The binding site on this DUF4258 domain-containing protein, from the Patescibacteria group, posed a mixed chemical problem. A helical stretch rich in acidic residues lay beside aliphatic side chains and loop backbone, so a binder had to cover nonpolar surface while accommodating charged and hydrogen-bonding groups.

Target sequence: MIIVERKPEKILWTEHSKRKMRYYRLSEGKVLRVLRRPDRKEEGIAPKTIAVMQKSGTKKRPTEIWMMYQIKNEKLRKVIIISAWRYPGISPIGEKLPIPIDILEELSDLIN

Starting nanobody sequence: QVQLVESGGGVVQPGRSLRLSCAASGFLFSLGTMGWYRQAPGKQRELVASILLYYGNTNYADSVKGRFTISRDNSKNTMYLQMNSLKPEDTAVYYCAKINRRPTGETYTYWGQGTQVTVSS

Residues were numbered sequentially along each chain, not by an antibody scheme. At each step, a script made changes to the best nanobody so far, called the reference. All structures and effects on binding came from computation rather than experiment.

## Step 1: Y54E and Y55V

In CDR2, binder Y54 and Y55 both lay against target K96 and L104 and hydrogen bonded to the L97 backbone, with Y55 also bonding to that of I99. Replacing them with glutamate and valine was predicted to be very harmful. No reliable pose emerged, plausibly because aromatic packing and hydroxyl groups were lost together.

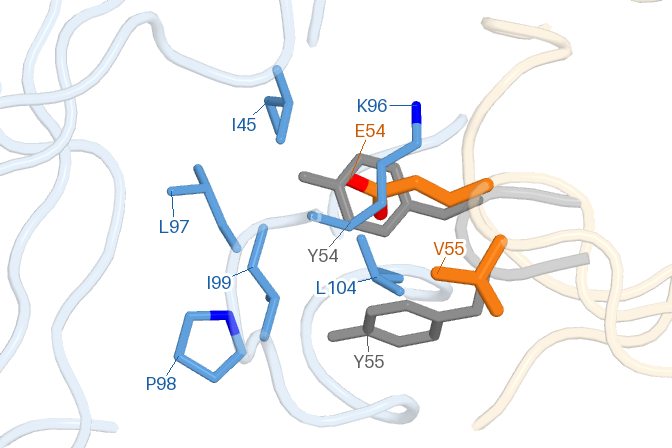
Y54E and Y55V laid onto the earlier pose by target I45, K96, L97, I99 and L104, with old side chains gray, new ones orange and target residues blue. Here and below, any dashes link polar atoms that lie close in one sampled model; the text follows the consensus of the predictions, so the two can differ.

## Step 2: F27Y and R101N

Binder F27 in CDR1 only grazed target S108 and D109, whereas R101 in CDR3 lay along D102, E105 and E106, forming a salt bridge with E105. The paired change was predicted to be severely harmful, and the complex became uncertain. Losing a positive charge beside the acidic helix was a possible cause, although neither change was isolated.

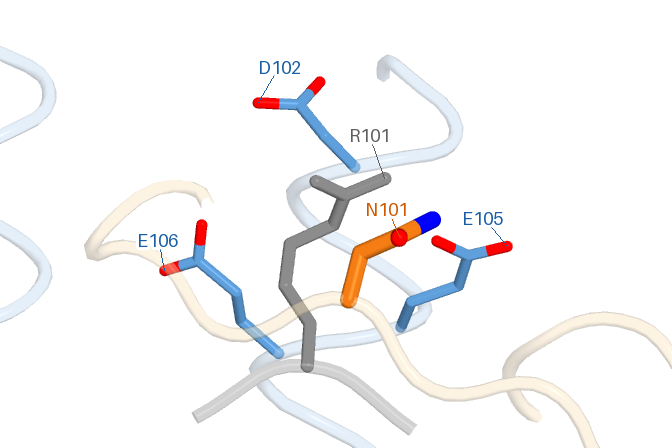
R101N laid onto the earlier pose beside target D102, E105 and E106.

## Step 3: Y54D

Binder Y54, which contacted target I45, K96, I99 and L104, became aspartate. This alone was predicted to be very harmful and left no dependable pose. A short carboxylate probably could neither cover this largely nonpolar patch nor donate a hydrogen bond to its backbone.

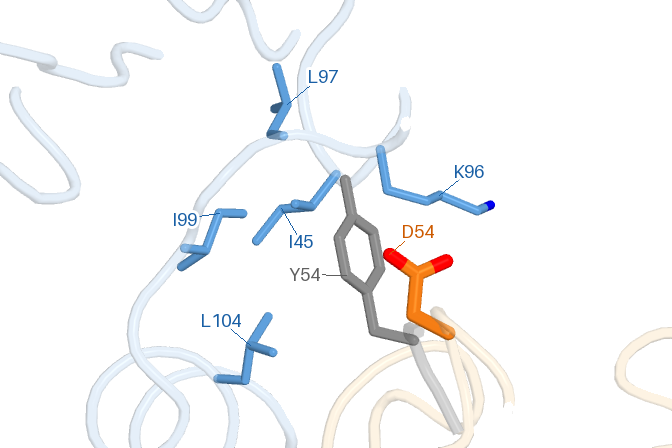
Y54D laid onto the earlier pose among target I45, K96, L97, I99 and L104.

## Step 4: N100K and R101Y

Binder N100 hydrogen bonded to target D109, next to the salt bridge from R101 to target E105. The changes were predicted to be harmless but offered no gain, so the reference stayed. K100 rested against D109, while Y101 hydrogen bonded to E105 and, through its backbone, D109. These bonds and the relocated positive charge may have offset the lost salt bridge.

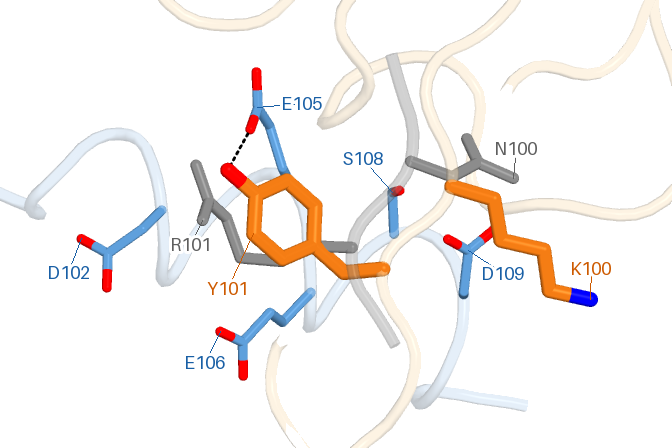
N100K and R101Y beside target D102, E105, E106, S108 and D109.

## Step 5: T33S and T104S

Binder T33 in CDR1 touched and hydrogen bonded to target E105, and T104 in CDR3 brushed target R19. Trimming both to serine was predicted to be helpful, and this design became the reference. S33 kept the E105 contacts, while S104 gained a backbone hydrogen bond to R19. Removing the methyl groups may have eased the fit, though neither change could be credited alone.

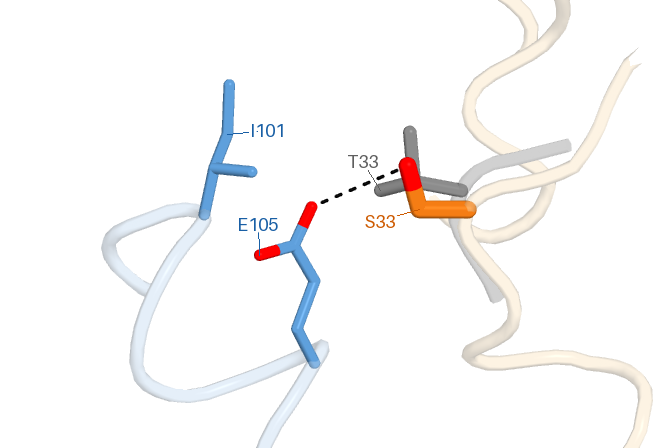
T33S beside target I101 and E105.

## Step 6: L52N and K98V

Binder L52 in CDR2 sat against target I101; K98 in CDR3 hydrogen bonded to target S108 and formed a salt bridge with D109. Together, the replacements were predicted to be highly harmful. The binder could not be placed confidently, perhaps because a polar group now faced a hydrophobic partner and a nonpolar one faced an acid.

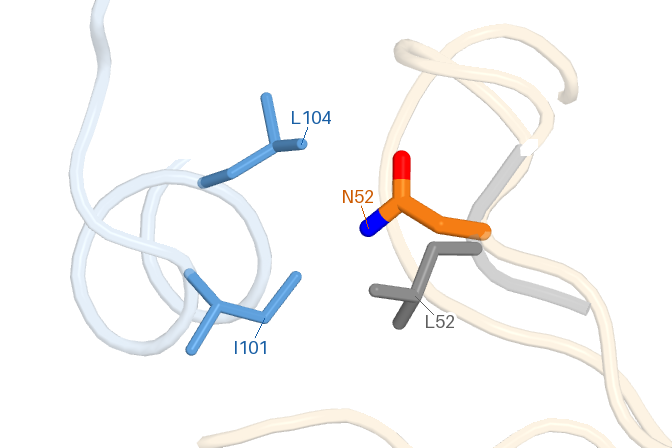
L52N near target I101 and L104.

## Step 7: Y55T

Binder Y55 covered target K96 and L104 and bonded to the backbone of L97 and I99. Threonine here was predicted to be very harmful, yielding no trustworthy pose. Despite its hydroxyl, it was probably too short to reach the loop.

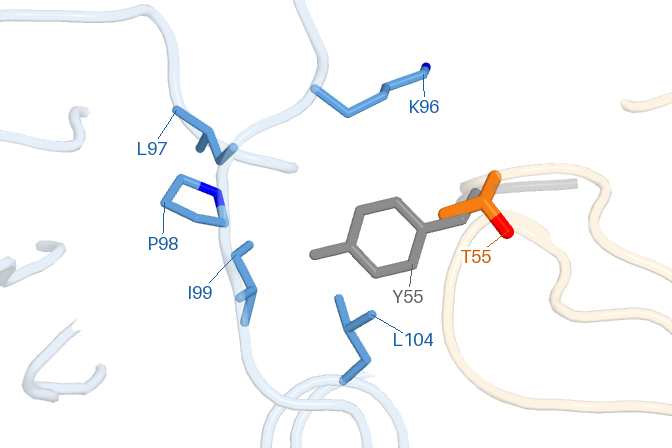
Y55T laid onto the earlier pose beside target K96, L97, I99 and L104.

## Step 8: P103K and S104Y

Binder P103 and S104 both used their backbones to hydrogen bond to target R19. Introducing lysine and tyrosine was predicted to be strongly harmful. Both new residues leaned on R19, but only K103 kept the hydrogen bond. Added bulk, or a positive charge near arginine, may have been responsible.

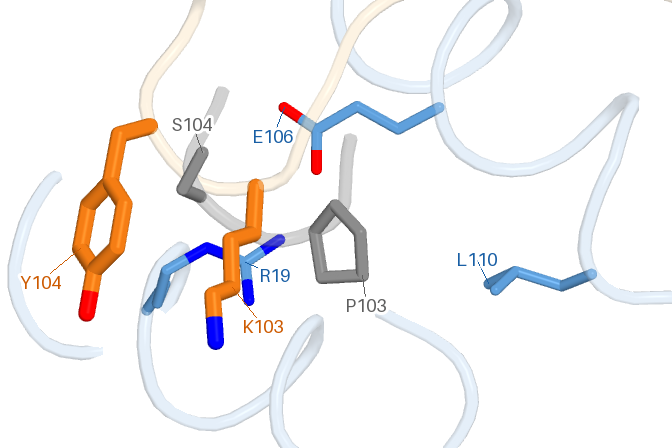
P103K and S104Y near target R19, E106 and L110.

## Step 9: L28I and S33Y

Binder L28 in CDR1 contacted target S108 and I111 and shared a backbone-to-backbone hydrogen bond with S108, while S33 bonded to target E105. The combination was predicted to be very harmful. I28 retained its backbone bond, but Y33 found no lasting partner, and binder R101 lost contact with target D102 and E106. The large ring may have displaced neighboring loops, although I28 could also have contributed.

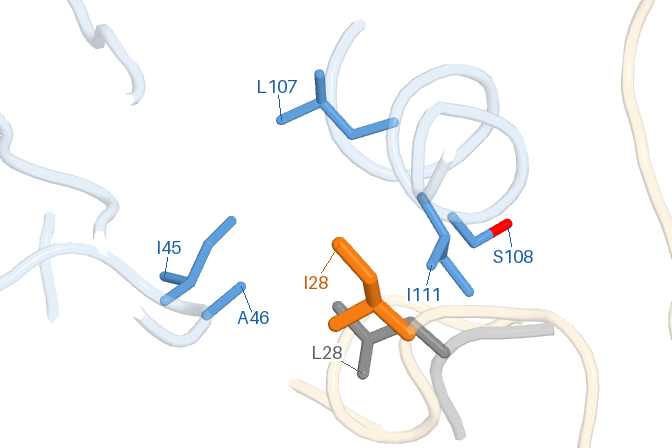
L28I among target I45, A46, L107, S108 and I111.

## Step 10: L31I and P103G

Binder L31 in CDR1 nestled against target I45, L107 and S108, and the P103 backbone bonded to target R19. These changes were predicted to be helpful, and both were carried forward. I31 additionally reached target L104, G103 kept the R19 bond, and binder Y110 gained a hydrogen bond to target D109. Fuller hydrophobic packing, a more flexible CDR3, or both could have explained the gain.

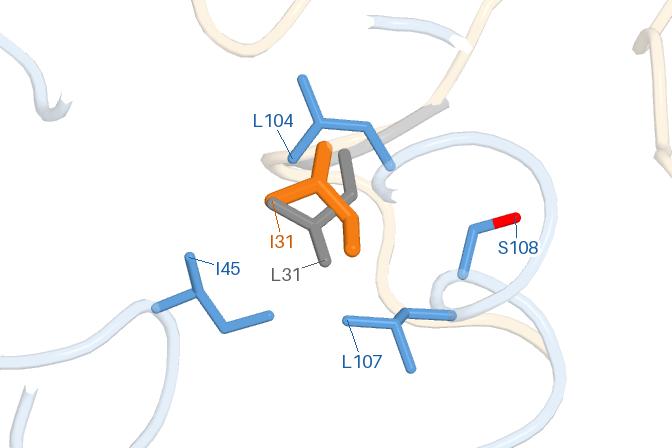
L31I among target I45, L104, L107 and S108.

## Step 11: N100T and G103S

Binder N100 touched and hydrogen bonded to target D109, while G103 bonded to target R19. Predicted to be harmless, with no clear benefit, the pair was not adopted. T100 preserved the D109 contacts, S103 only skimmed R19, and binder R101 gained a backbone bond with target E105, suggesting a roughly even trade.

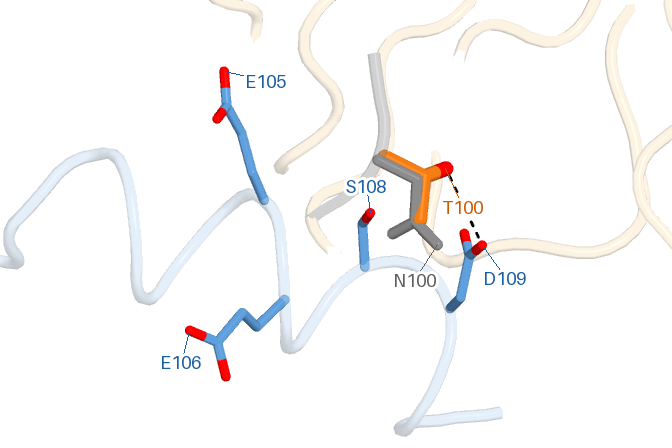
N100T beside target E105, E106, S108 and D109.

## Step 12: L28I

Binder L28, resting against target S108 and I111, was now changed alone. Isoleucine was predicted to be severely harmful, and no reliable pose was found. Because the two residues are similar in size and hydrophobicity, branching next to the backbone was the likely difficulty.

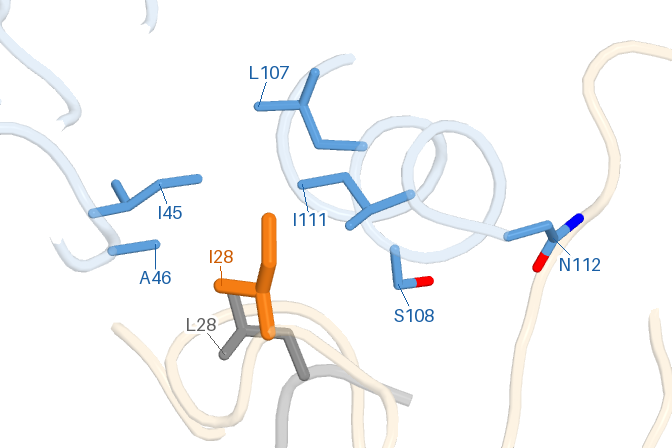
L28I near target I45, A46, S108, I111 and N112.

## Step 13: K98R

Binder K98 engaged target S108 by a hydrogen bond and D109 by a salt bridge. Arginine in its place was predicted to be very harmful. R98 made neither interaction, and binder L28 lost its backbone bond to S108. Charge alone was apparently insufficient; the larger guanidinium group may not have fitted.

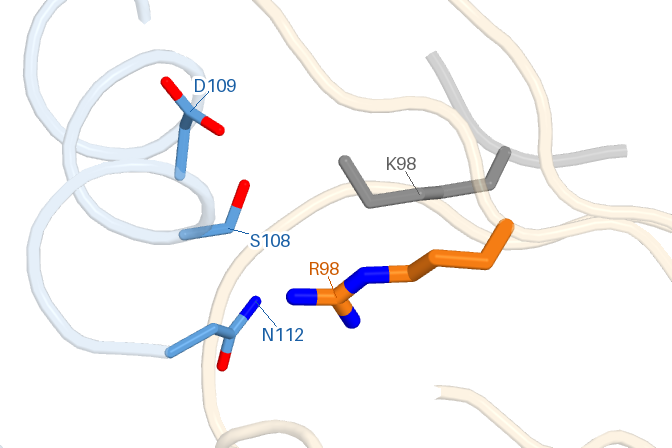
K98R beside target S108, D109 and N112.

## Step 14: L28I and S33T

Binder L28 shared a backbone bond with target S108, and S33 bonded to target E105. Combining isoleucine with the original threonine was predicted to be strongly harmful. I28 contacted target A46 and I111 without the backbone bond, T33 scarcely reached E105, and binder K98 lost its salt bridge. Given step 12, L28I could have sufficed to cause the decline.

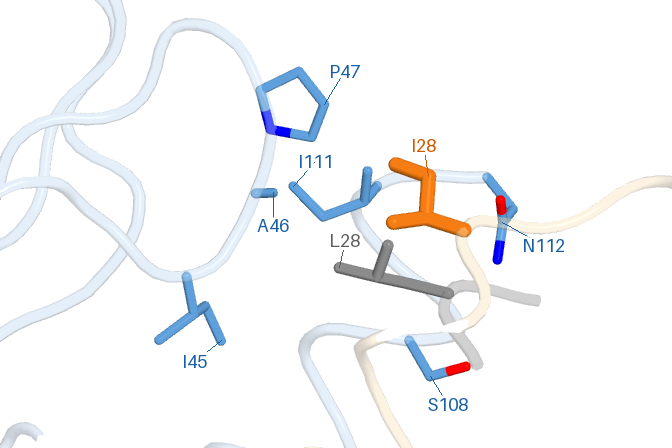
L28I near target I45, A46, P47, S108 and I111.

## Step 15: S30G

Binder S30 in CDR1 made only glancing contact with target I45. Glycine was predicted to be harmful, though less so than the preceding changes, and had no persistent target contact. So small a contact hardly explained the result; a looser CDR1 was one possibility.

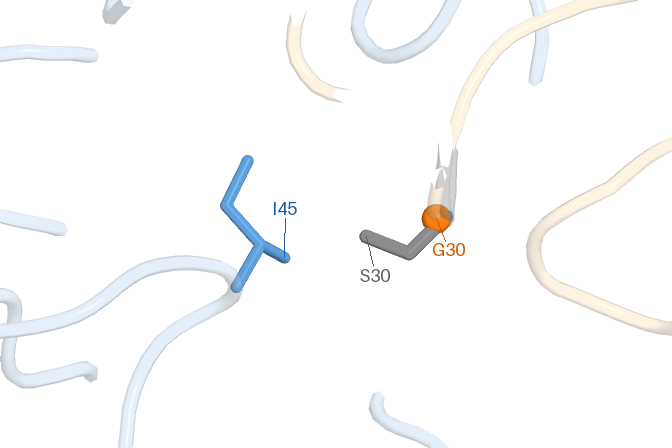
S30G near target I45.

## Step 16: F27L and Y54F

Binder F27 lightly touched target S108, D109 and N112, while Y54 occupied the patch around target I45 and bonded to the L97 backbone. The two changes were predicted to be very harmful, leaving the pose unresolved. Loss of the tyrosine hydroxyl was a plausible cause, but could not be separated from F27L.

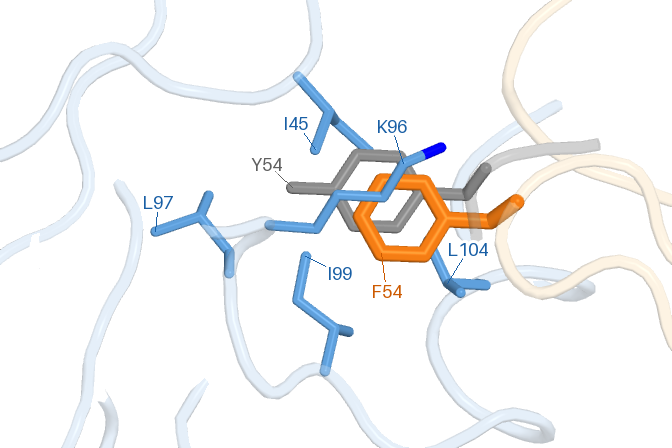
Y54F among target I45, K96, L97, I99 and L104.

## Step 17: S33K and Y54F

Binder S33 hydrogen bonded to target E105, and Y54 to the backbone of target L97. This pairing was predicted to be highly harmful. F54 kept most of the ring contacts but lacked the hydrogen bond, and K33 hardly met E105 despite its opposite charge. Either the missing hydroxyl or the length of lysine could have mattered.

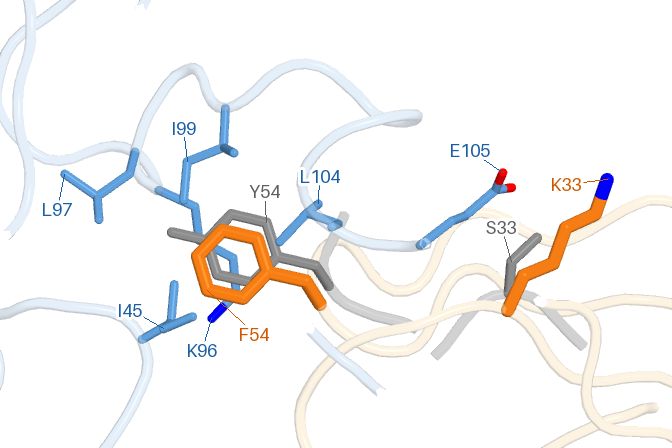
Y54F and S33K with target I45, K96, L97, L104 and E105.

## Step 18: F27H and Y55W

Binder F27 sat at the fringe of the interface near target D109, and Y55 bonded to the backbone of target L97 and I99. Histidine and tryptophan were predicted to be very harmful together, and gave no credible pose. The bulkier indole may have failed to reproduce those bonds, although an effect of F27H was not excluded.

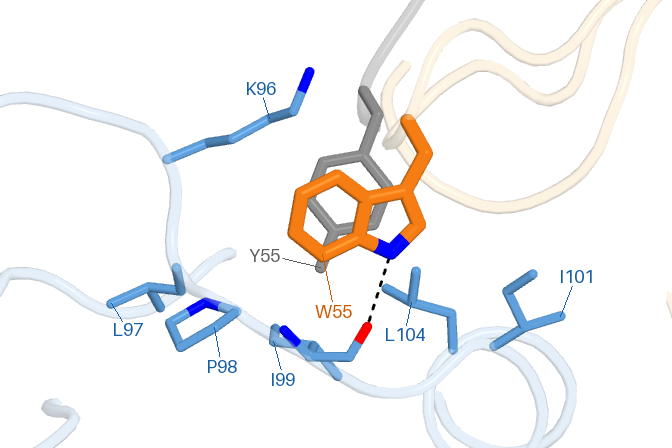
Y55W beside target K96, L97, I99, I101 and L104.

## Step 19: N100S

Binder N100 lay against target D109 and hydrogen bonded to it. Serine was predicted to be helpful and entered the reference. S100 kept the hydrogen bond without the packing, while binder Y110 lost its bond to D109. The contacts did not explain the gain, although a smaller donor may have fitted more easily.

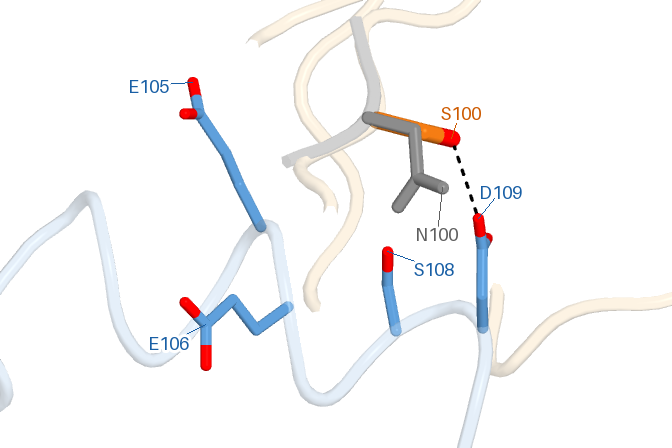
N100S beside target E105, E106, S108 and D109.

## What the predictions favored

The best design carried L31I, T33S, N100S, P103G and T104S. It was predicted to be far better than the starting nanobody, with a confidently modelled interface.

Final sequence: QVQLVESGGGVVQPGRSLRLSCAASGFLFSIGSMGWYRQAPGKQRELVASILLYYGNTNYADSVKGRFTISRDNSKNTMYLQMNSLKPEDTAVYYCAKISRRGSGETYTYWGQGTQVTVSS

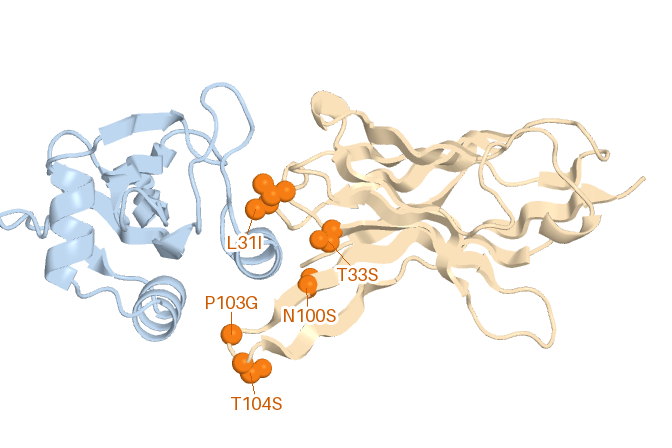
The final complex, with the target pale blue, the binder pale orange and side chains differing from the start as orange spheres.

On the nonpolar side of the site, the predictions favored tyrosines at binder positions 54 and 55, whose rings covered target K96 and L104 while they hydrogen bonded to the loop backbone. Aliphatic residues completed this surface: leucine rather than isoleucine at binder position 28 and, on the evidence of paired changes only, isoleucine at 31 and leucine at 52.

Along the acidic helix, they favored lysine specifically at binder position 98 and small hydroxyl side chains at 33 and 100, facing target E105 and D109, respectively. Binder R101 supplied another salt bridge, though tyrosine was tolerated there alongside K100. Near target R19, the preferred design had small residues at 103 and 104 and bonded through its backbone.

The predictions argued against shortening either tyrosine, removing the side chain of binder S30 and, less certainly, adding bulk at 33, 103 or 104. Even conservative changes such as L28I and K98R were strongly disfavored, suggesting that this target required the matching shape as well as the matching chemistry.